User: The target is the C-type lectin domain of human pulmonary surfactant-associated protein D.

Target sequence: VGEKIFKTAGFVKPFTEAQLLCTQAGGQLASPRSAAENAALQQLVVAKNEAAFLSMTDSKTEGKFTYPTGESLVYSNWAPGEPNDDGGSEDCVEIFTNGKWNDRACGEKRLVVCEF

Starting minibinder: LKGLSEKEALALAEKIIRENSGEFLKVAAEFYVKQKYSQTVVLVVEYKSGRYAVVKLIFFYDKPTPQVIIFDPEDSFEEALNFAKLIVEGARHQ

Structure prediction before any mutation:
């Protein structure tokens, strides 16, 4: 398994802008696929003290989060009771400083972290 | 902008970062890639703190201002340089 690299630009953006920034940099939004990758990502989130967007959304199928490729999640670290997806407007995912995930409206601004 | 020469693109990239960062000390490494509709410059910038930031600038031929991405600085020049090279390789594949 190859090693994945997480890098941040240190500012917050809405999901679409965050996604564009990462793809323009040659990577994609952070997509932790294991507890180890999630922990590595968490270190950046803690260092910046800002929740970050992940790449996964449920925009294609309500309640079913997938990677940008459409692949179903192989790992998750949802906070208790999440995702709760009230109204379908919280299609995006954020990771908190404690490493847990929450569904979030894609229009909110969260830390931009890219993986390469 | 009309296409810049490699020298012009590198010079403009440094100018933009110097003018927009009070922490700027010098360019420690620089890379240039010419693409179909754009020119990409990747810099490893040394800050006054002794830390290194990787910066990617994309100069589109049909746009007046570049897209600029400045990543958080790192303590290790070697790590920053390796990251910059990774970005350059990505740019070469479009």
């Amino acid at each position: 398994v190859g090693e994945k690299i997480f890098k941040t630009a240190g500012f917050v953006k809405p999901f679409t802008e965050a996604q564009l920034l990462c793809t323009q940099a040659g990577g994609q939004l952070a997509s932790p696929r294991s507890a180890a990758e999630n922990a590595a990502l968490q270190q950046l989130v803690v260092a910046k003290n800002e929740a970050a967007f992940l790449s996964m959304t449920d925009s294609k199928t309500e309640g079913k989060f997938t990677y940008p490729t459409g692949e179903s999640l192989v790992y998750s670290n949802w906070a208790p009771g999440e995702p709760n997806d009230d109204g379908g407007s919280e299609d995006c995912v954020e990771i908190f400083t404690n490493g847990k995930w929450n569904d979030r409206a894609c229009g909110e601004k969260r830390l931009v972290v890219c993986e390469f | 902008l009309k296409g810049l020469s490699e020298k012009e693109a590198l010079a403009l990239a440094e100018k933009i970062i110097r003018e927009n960062s009070g922490e700027f000390l010098k360019v420690a490494a620089e890379f240039y890639v010419k693409q179909k509709y754009s020119q990409t410059v990747v810099l490893v910038v040394e800050y006054k703190s002794g830390r290194y930031a990787v910066v990617k600038l994309i100069f589109f031929y049909d746009k007046p201002t570049p897209q600029v991405i400045i990543f958080d600085p790192e303590d290790s020049f070697e790590e920053a340089l390796n990251f910059a090279k990774l970005i350059v390789e990505g740019a070469r594949h479009q």

All structures and binding outcomes here come from a computer model, not from experiments. What does A11K do to the binder?

Model: Predicted binding is essentially unchanged, so the starting design remains the template on which mutants are built. Binder position 11 lies in helix 1, where neither alanine nor lysine keeps a contact with the target.

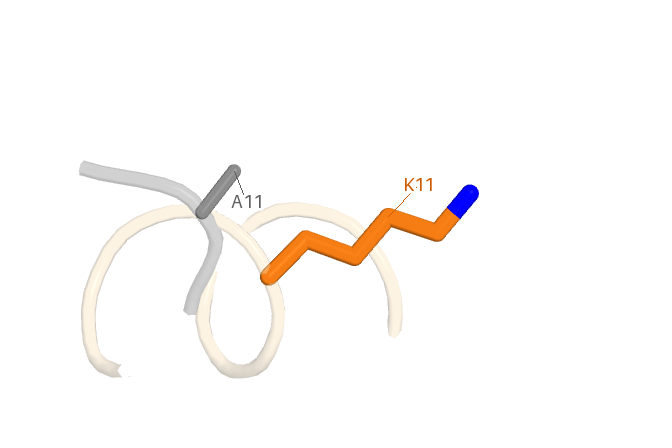
A11K, with the old side chain gray and the new one orange; target residues, blue in close-ups, are too distant to appear here. Here and below, any dashes link polar atoms that lie close in one sampled model; only those that persist from model to model count as bonds in the text.

User: What about I69S?

Model: This mutant is a far poorer predicted binder and is dropped. On binder strand 4, I69 rests against target L21, Q24 and A25. With serine, the model finds no reliable placement for the binder. A small polar side chain probably cannot cover this largely nonpolar patch of target helix.

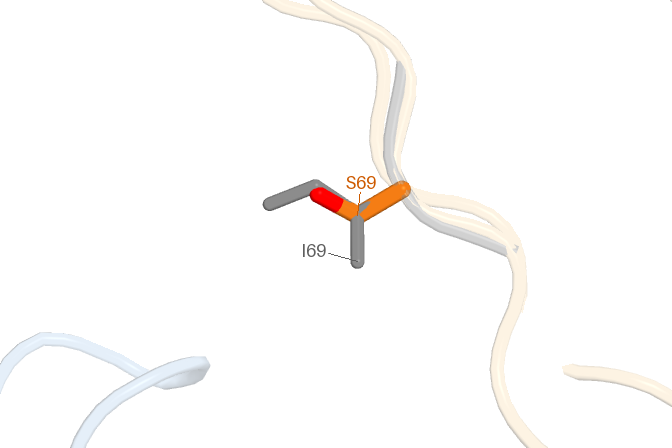
I69S, with the old binder superimposed on the new pose and no target residue near enough to draw.

User: And L12I+Q67N+G90R?

Model: It is a better predicted binder and becomes the template. In binder helix 2, G90 has no lasting contact, whereas R90 hydrogen-bonds to the backbone of target G26 and lies against target F116. Arginine suits both jobs, having a polar tip on a long hydrocarbon stem. Binder N67, on strand 4, keeps the glutamine's hydrogen bond to target Q24, and position 12 in helix 1 stays out of the interface. R90 is the likeliest contributor, but no mutant isolates it.

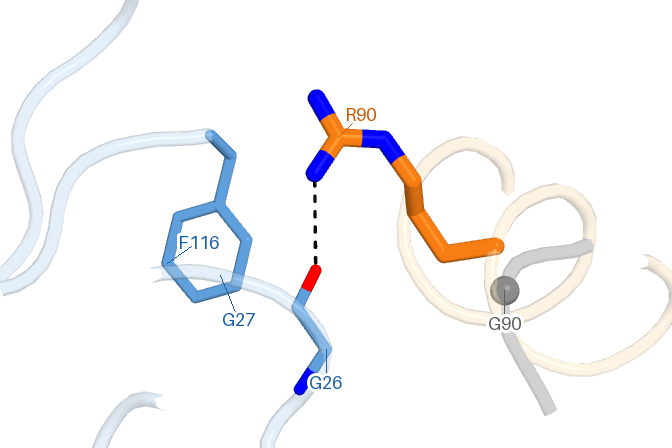
G90R beside target G26, G27 and F116.

User: How does N67L+E74Q+R90W fare?

Model: It is a much poorer predicted binder, so the template stands. Leucine cannot make N67's hydrogen bond to target Q24, glutamine lacks the charge for loop residue E74's salt bridge to target K7, and tryptophan replaces the arginine that reaches target G26 and F116. The resulting pose is uncertain, and the three effects cannot be separated.

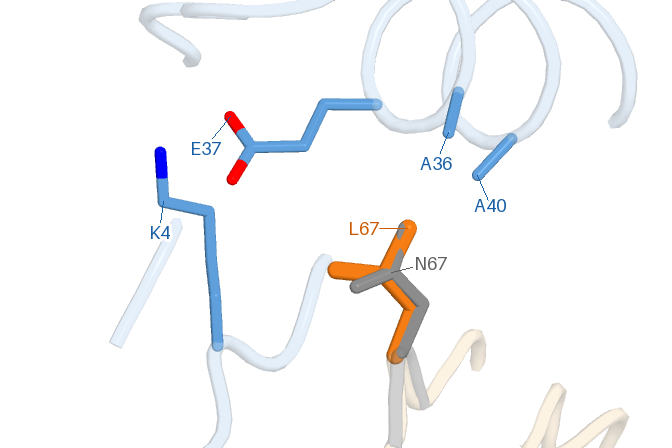
N67L, with the old binder overlaid on the new pose, near target K4, A36, E37 and A40.

User: What happens with F83Q?

Model: The result is a far poorer predicted binder, which is set aside. From binder helix 2, F83 touches target I5, K7 and F116. Glutamine leaves the model without a dependable complex, suggesting that a polar amide cannot replace the ring's broad nonpolar face.

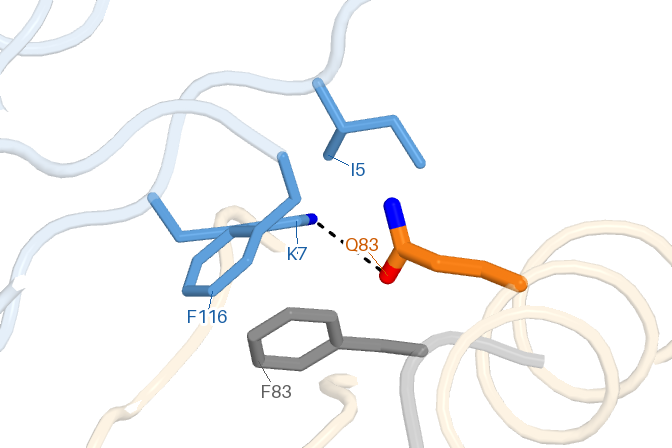
F83Q with target I5, K7 and F116.

User: What about I58H+F71I+D72Y?

Model: This too is a far poorer predicted binder and is not kept. In the template, I58 on strand 3 meets target Q24, and F71 on strand 4 sits among target K7, A25 and F116. Binder loop residue D72 pairs its backbone with that of target T8 and forms a salt bridge with target K48. The mutant has no trustworthy pose. Losing the ring at 71 or the charge at 72 could matter, but neither is tested alone.

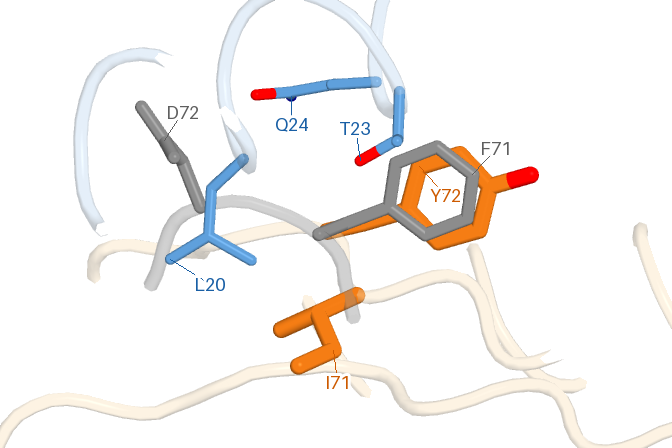
F71I+D72Y, with the old binder superimposed on the new pose, near target L20, T23 and Q24.

User: And E74D?

Model: It is neither a better nor a poorer predicted binder, and the template keeps E74. The shorter aspartate still forms the salt bridge with target K7, so this loop position seems to accept either length of acidic side chain.

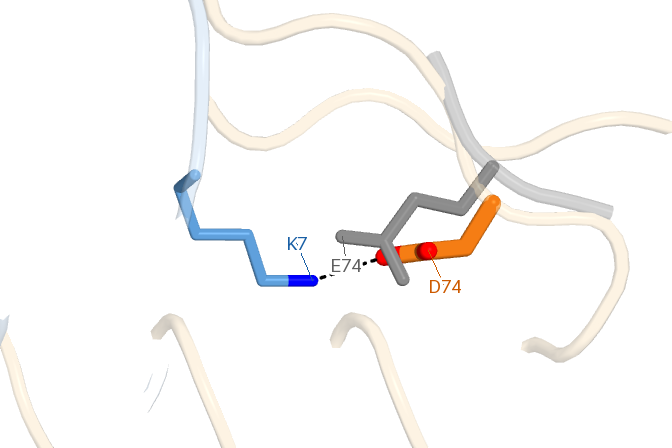
E74D next to target K7.

User: What does I70P do?

Model: It gives a far better predicted binder, which is the new template. On binder strand 4, I70 only grazes target A9, while P70 rests against target F11. Binder F71 also gains contact with target C114, and binder D72 with target G10, although binder F83 loses target I5. Proline rings often sit well against aromatic rings, and proline's restricted backbone may help position its neighbours.

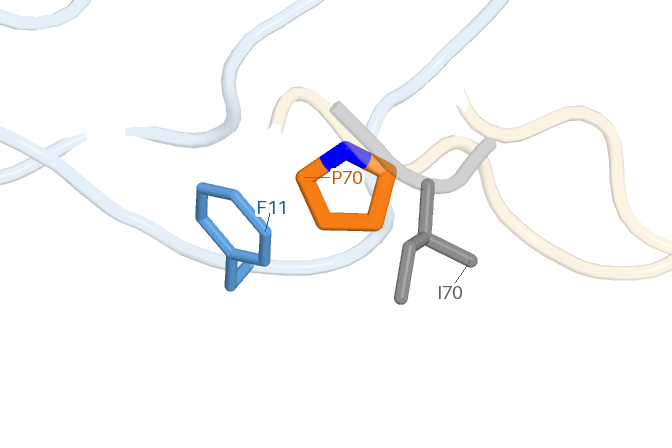
I70P with target F11.

User: How about L10I?

Model: Predicted binding stays level, and the template keeps L10. Neither side chain at this helix 1 position makes a persistent contact with the target.

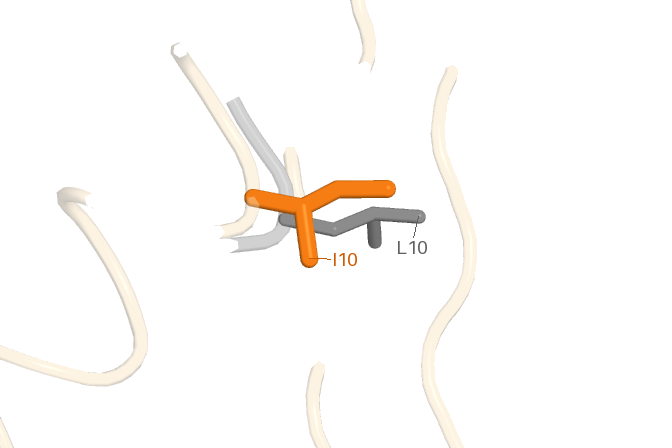
L10I, with no target residue within drawing distance.

User: And I58N?

Model: The mutant is a comparable predicted binder and is not adopted. Binder I58 leans on target Q24, which asparagine hardly reaches, so that contact appears dispensable. Binder P70 also loses its contact with target F11, a hint that the proline's benefit does not rest on that contact alone.

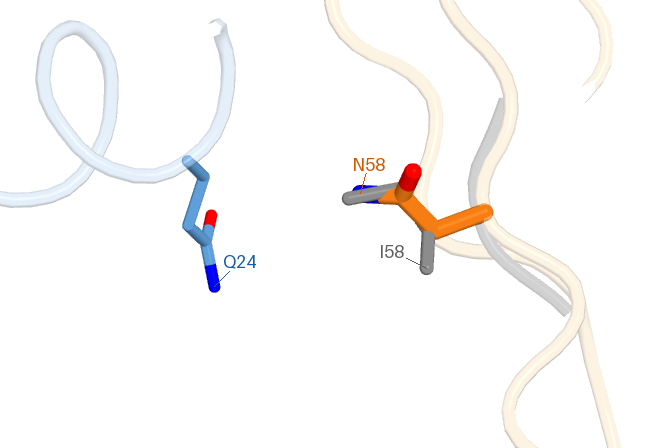
I58N beside target Q24.

User: What comes of E74A?

Model: A poorer predicted binder, so E74 stays. Alanine gives up the salt bridge to target K7 and makes no lasting contact in its place. Binder I69 also loses target L21, and binder F71 loses target A25 and C114. Since aspartate is tolerated on the earlier template, the negative charge is probably what counts.

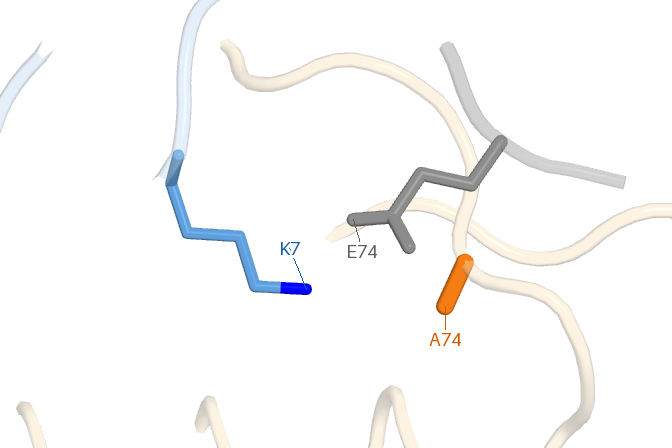
E74A with target K7.

User: What about I69S+F71W+F83V?

Model: This combination is a much poorer predicted binder and is discarded. It alters three nonpolar binder residues that together cover target K7, L21, Q24, A25, C114 and F116, and no reliable pose emerges. I69S is very damaging alone on the starting design and might suffice here, so little can be inferred about W71 or V83.

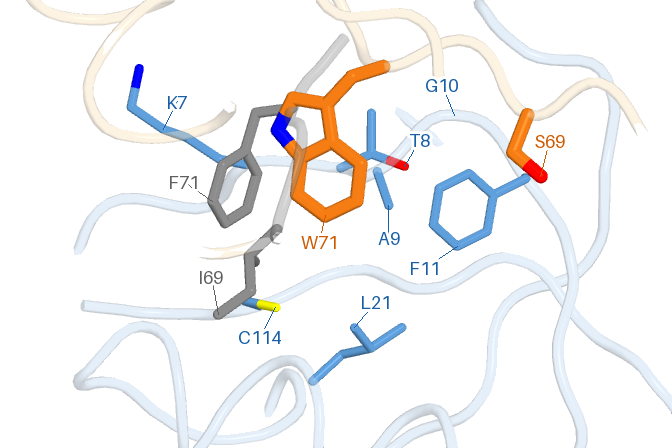
F71W+I69S with target K7, T8, A9, G10, F11, L21 and C114.

User: And Y37K+F60L+L86I?

Model: Predicted binding is about the same, leaving the template as it is. Binder loop position 37 has no stable contact before or after, and F60 on strand 3 gives up only a faint touch on target Q24. In helix 2, L86 lies against target I5 and F116, which isoleucine merely brushes. Binder E74 and R90 add contact with target K7 and G26 respectively, which may compensate.

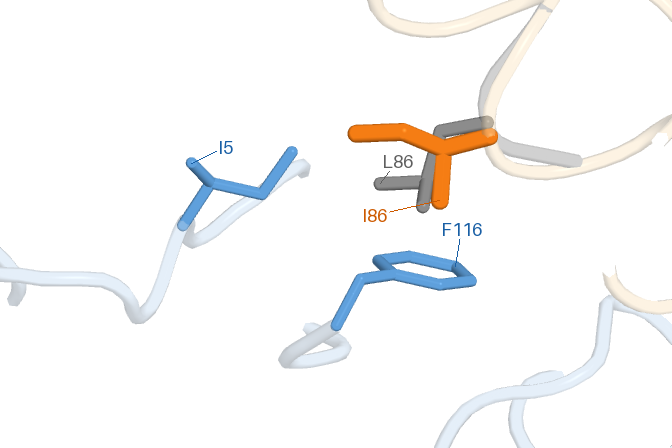
L86I near target I5 and F116.

User: What does K56A do?

Model: It makes a poorer predicted binder, so K56 is retained. From binder strand 3, the lysine hydrogen-bonds to the backbone of target Q24 and rests on target A25. Alanine does neither, and binder I69 also loses both residues. New contacts elsewhere, including a hydrogen bond from binder D72 to the backbone of target G10, apparently do not make up for this. Lysine plausibly suits the exposed carbonyls at the end of the target helix.

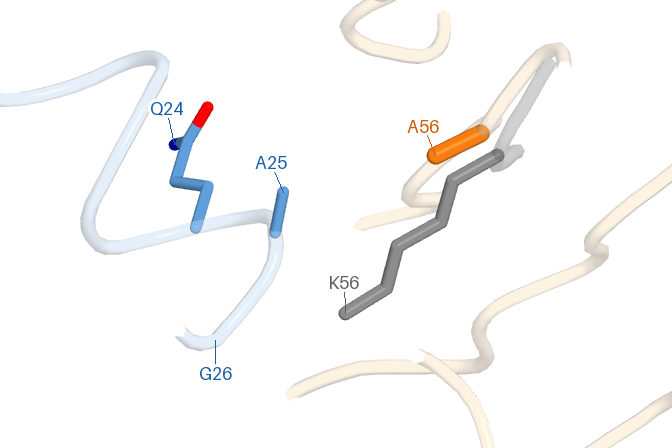
K56A with target Q24, A25 and G26.

User: How does I69Q+D72T+R90E turn out?

Model: It is a far poorer predicted binder and is not carried forward. The mutations make the side chain facing target L21 and A25 polar, remove the charge paired with target K48, and put an acid where arginine donates a hydrogen bond to target G26. Any of these could hurt, and the model cannot place the mutant with confidence.

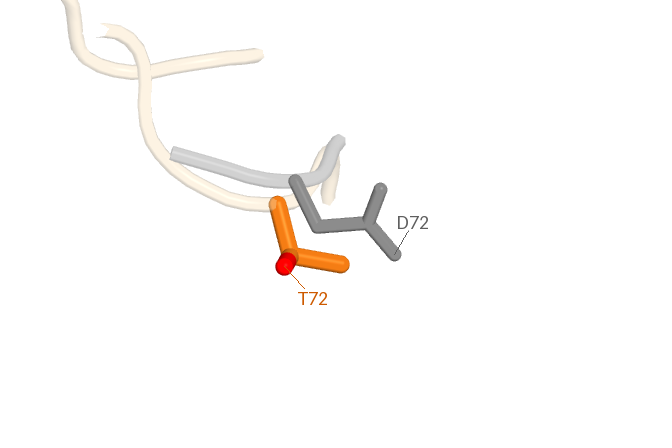
D72T, with the old binder overlaid on the new pose and no target residue close enough to show.

User: And I58Y+N67T+D72W?

Model: Again the mutant is a far poorer predicted binder, and the template holds. Binder I58 and N67 both meet target Q24, while D72 engages target T8, G10 and K48. After the mutations, the pose is unreliable. A bulky, uncharged tryptophan may fit badly in the aspartate's place, though the other two changes could share the blame.

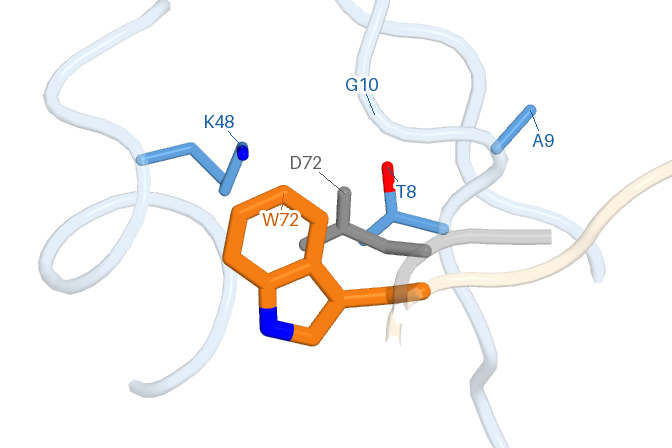
D72W with target T8, A9, G10 and K48.

User: What about I87L?

Model: This is a slightly better predicted binder and takes over as the template. In binder helix 2, I87 only skims target A25, whereas L87 reaches target F116. Binder K56 adds a hydrogen bond to the backbone of target A25, while binder D72 loses target G10. Leucine branches farther from the backbone, which may bring its methyl groups nearer the aromatic ring.

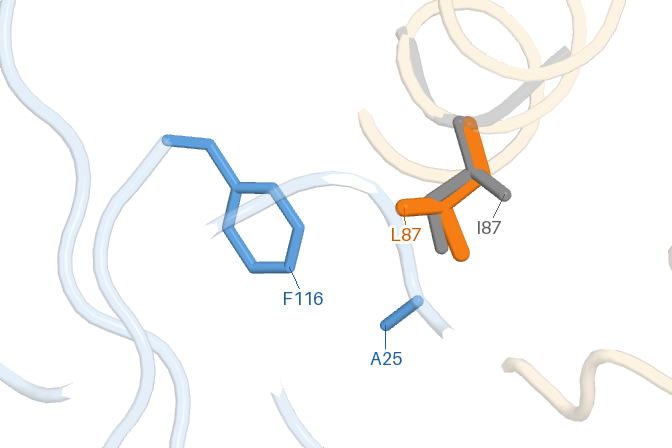
I87L beside target A25 and F116.

User: What happens with F60H+I69F+F71T?

Model: The mutant is a much poorer predicted binder and is dropped. Binder F71 fits among target K7, A25, C114 and F116, but threonine makes only glancing contact with target K7, T8 and A9. Binder F69 keeps target A25 and takes over C114 and F116, leaving L21 and Q24. Binder L86 loses target F116, and position 60 stays marginal. One ring at 69 seemingly cannot do the work of I69 and F71 together, although the individual effects are unresolved.

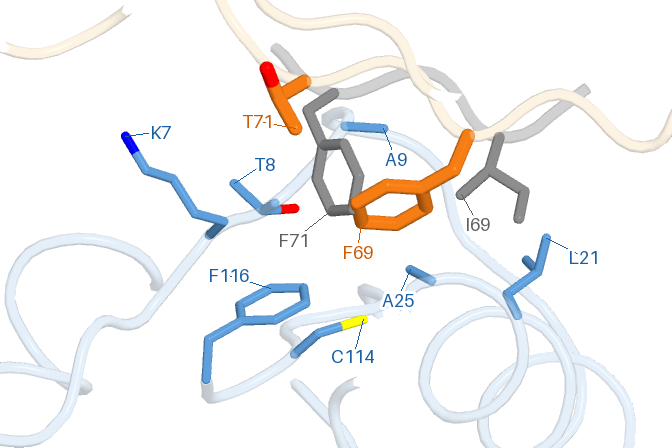
I69F+F71T with target K7, T8, A9, L21, A25, C114 and F116.

User: Which design is best overall, and what does this target want from a binder?

Model: The best carries L12I+Q67N+I70P+I87L+G90R and is a far better predicted binder than the starting design, with a confidently modelled interface.

Final sequence: LKGLSEKEALAIAEKIIRENSGEFLKVAAEFYVKQKYSQTVVLVVEYKSGRYAVVKLIFFYDKPTPNVIPFDPEDSFEEALNFAKLLVERARHQ

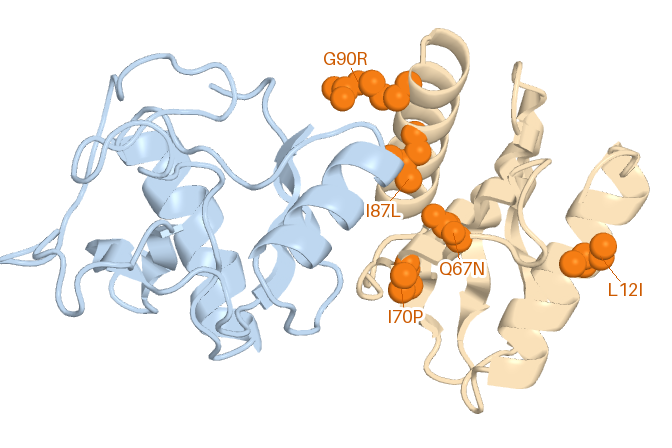
The whole final complex, with the target pale blue, the binder pale orange and side chains that differ from the start as orange spheres.

The predictions favor a nonpolar centre. Binder I69 covers target L21, Q24 and A25, and aromatic F71 meets target K7, A25, C114 and F116. Binder F83, L86 and L87 gather around target F116. Proline at binder position 70, beside target F11, gives the largest predicted gain.

Around that centre, they favor matched polar groups: an acid at binder 74 for target K7, and lysine at binder 56 for the backbone of target Q24 and A25. Binder D72 pairs with target T8 and K48, binder N67 with target Q24, and binder R90 with target G26 and F116, though these three positions are only mutated in combinations.

The changes to avoid are serine at binder 69, glutamine at 83, and alanine at 56 or 74. Every combination that replaces binder F71 or D72 is also a far poorer predicted binder, whereas the helix 1 mutations tried alone make little difference.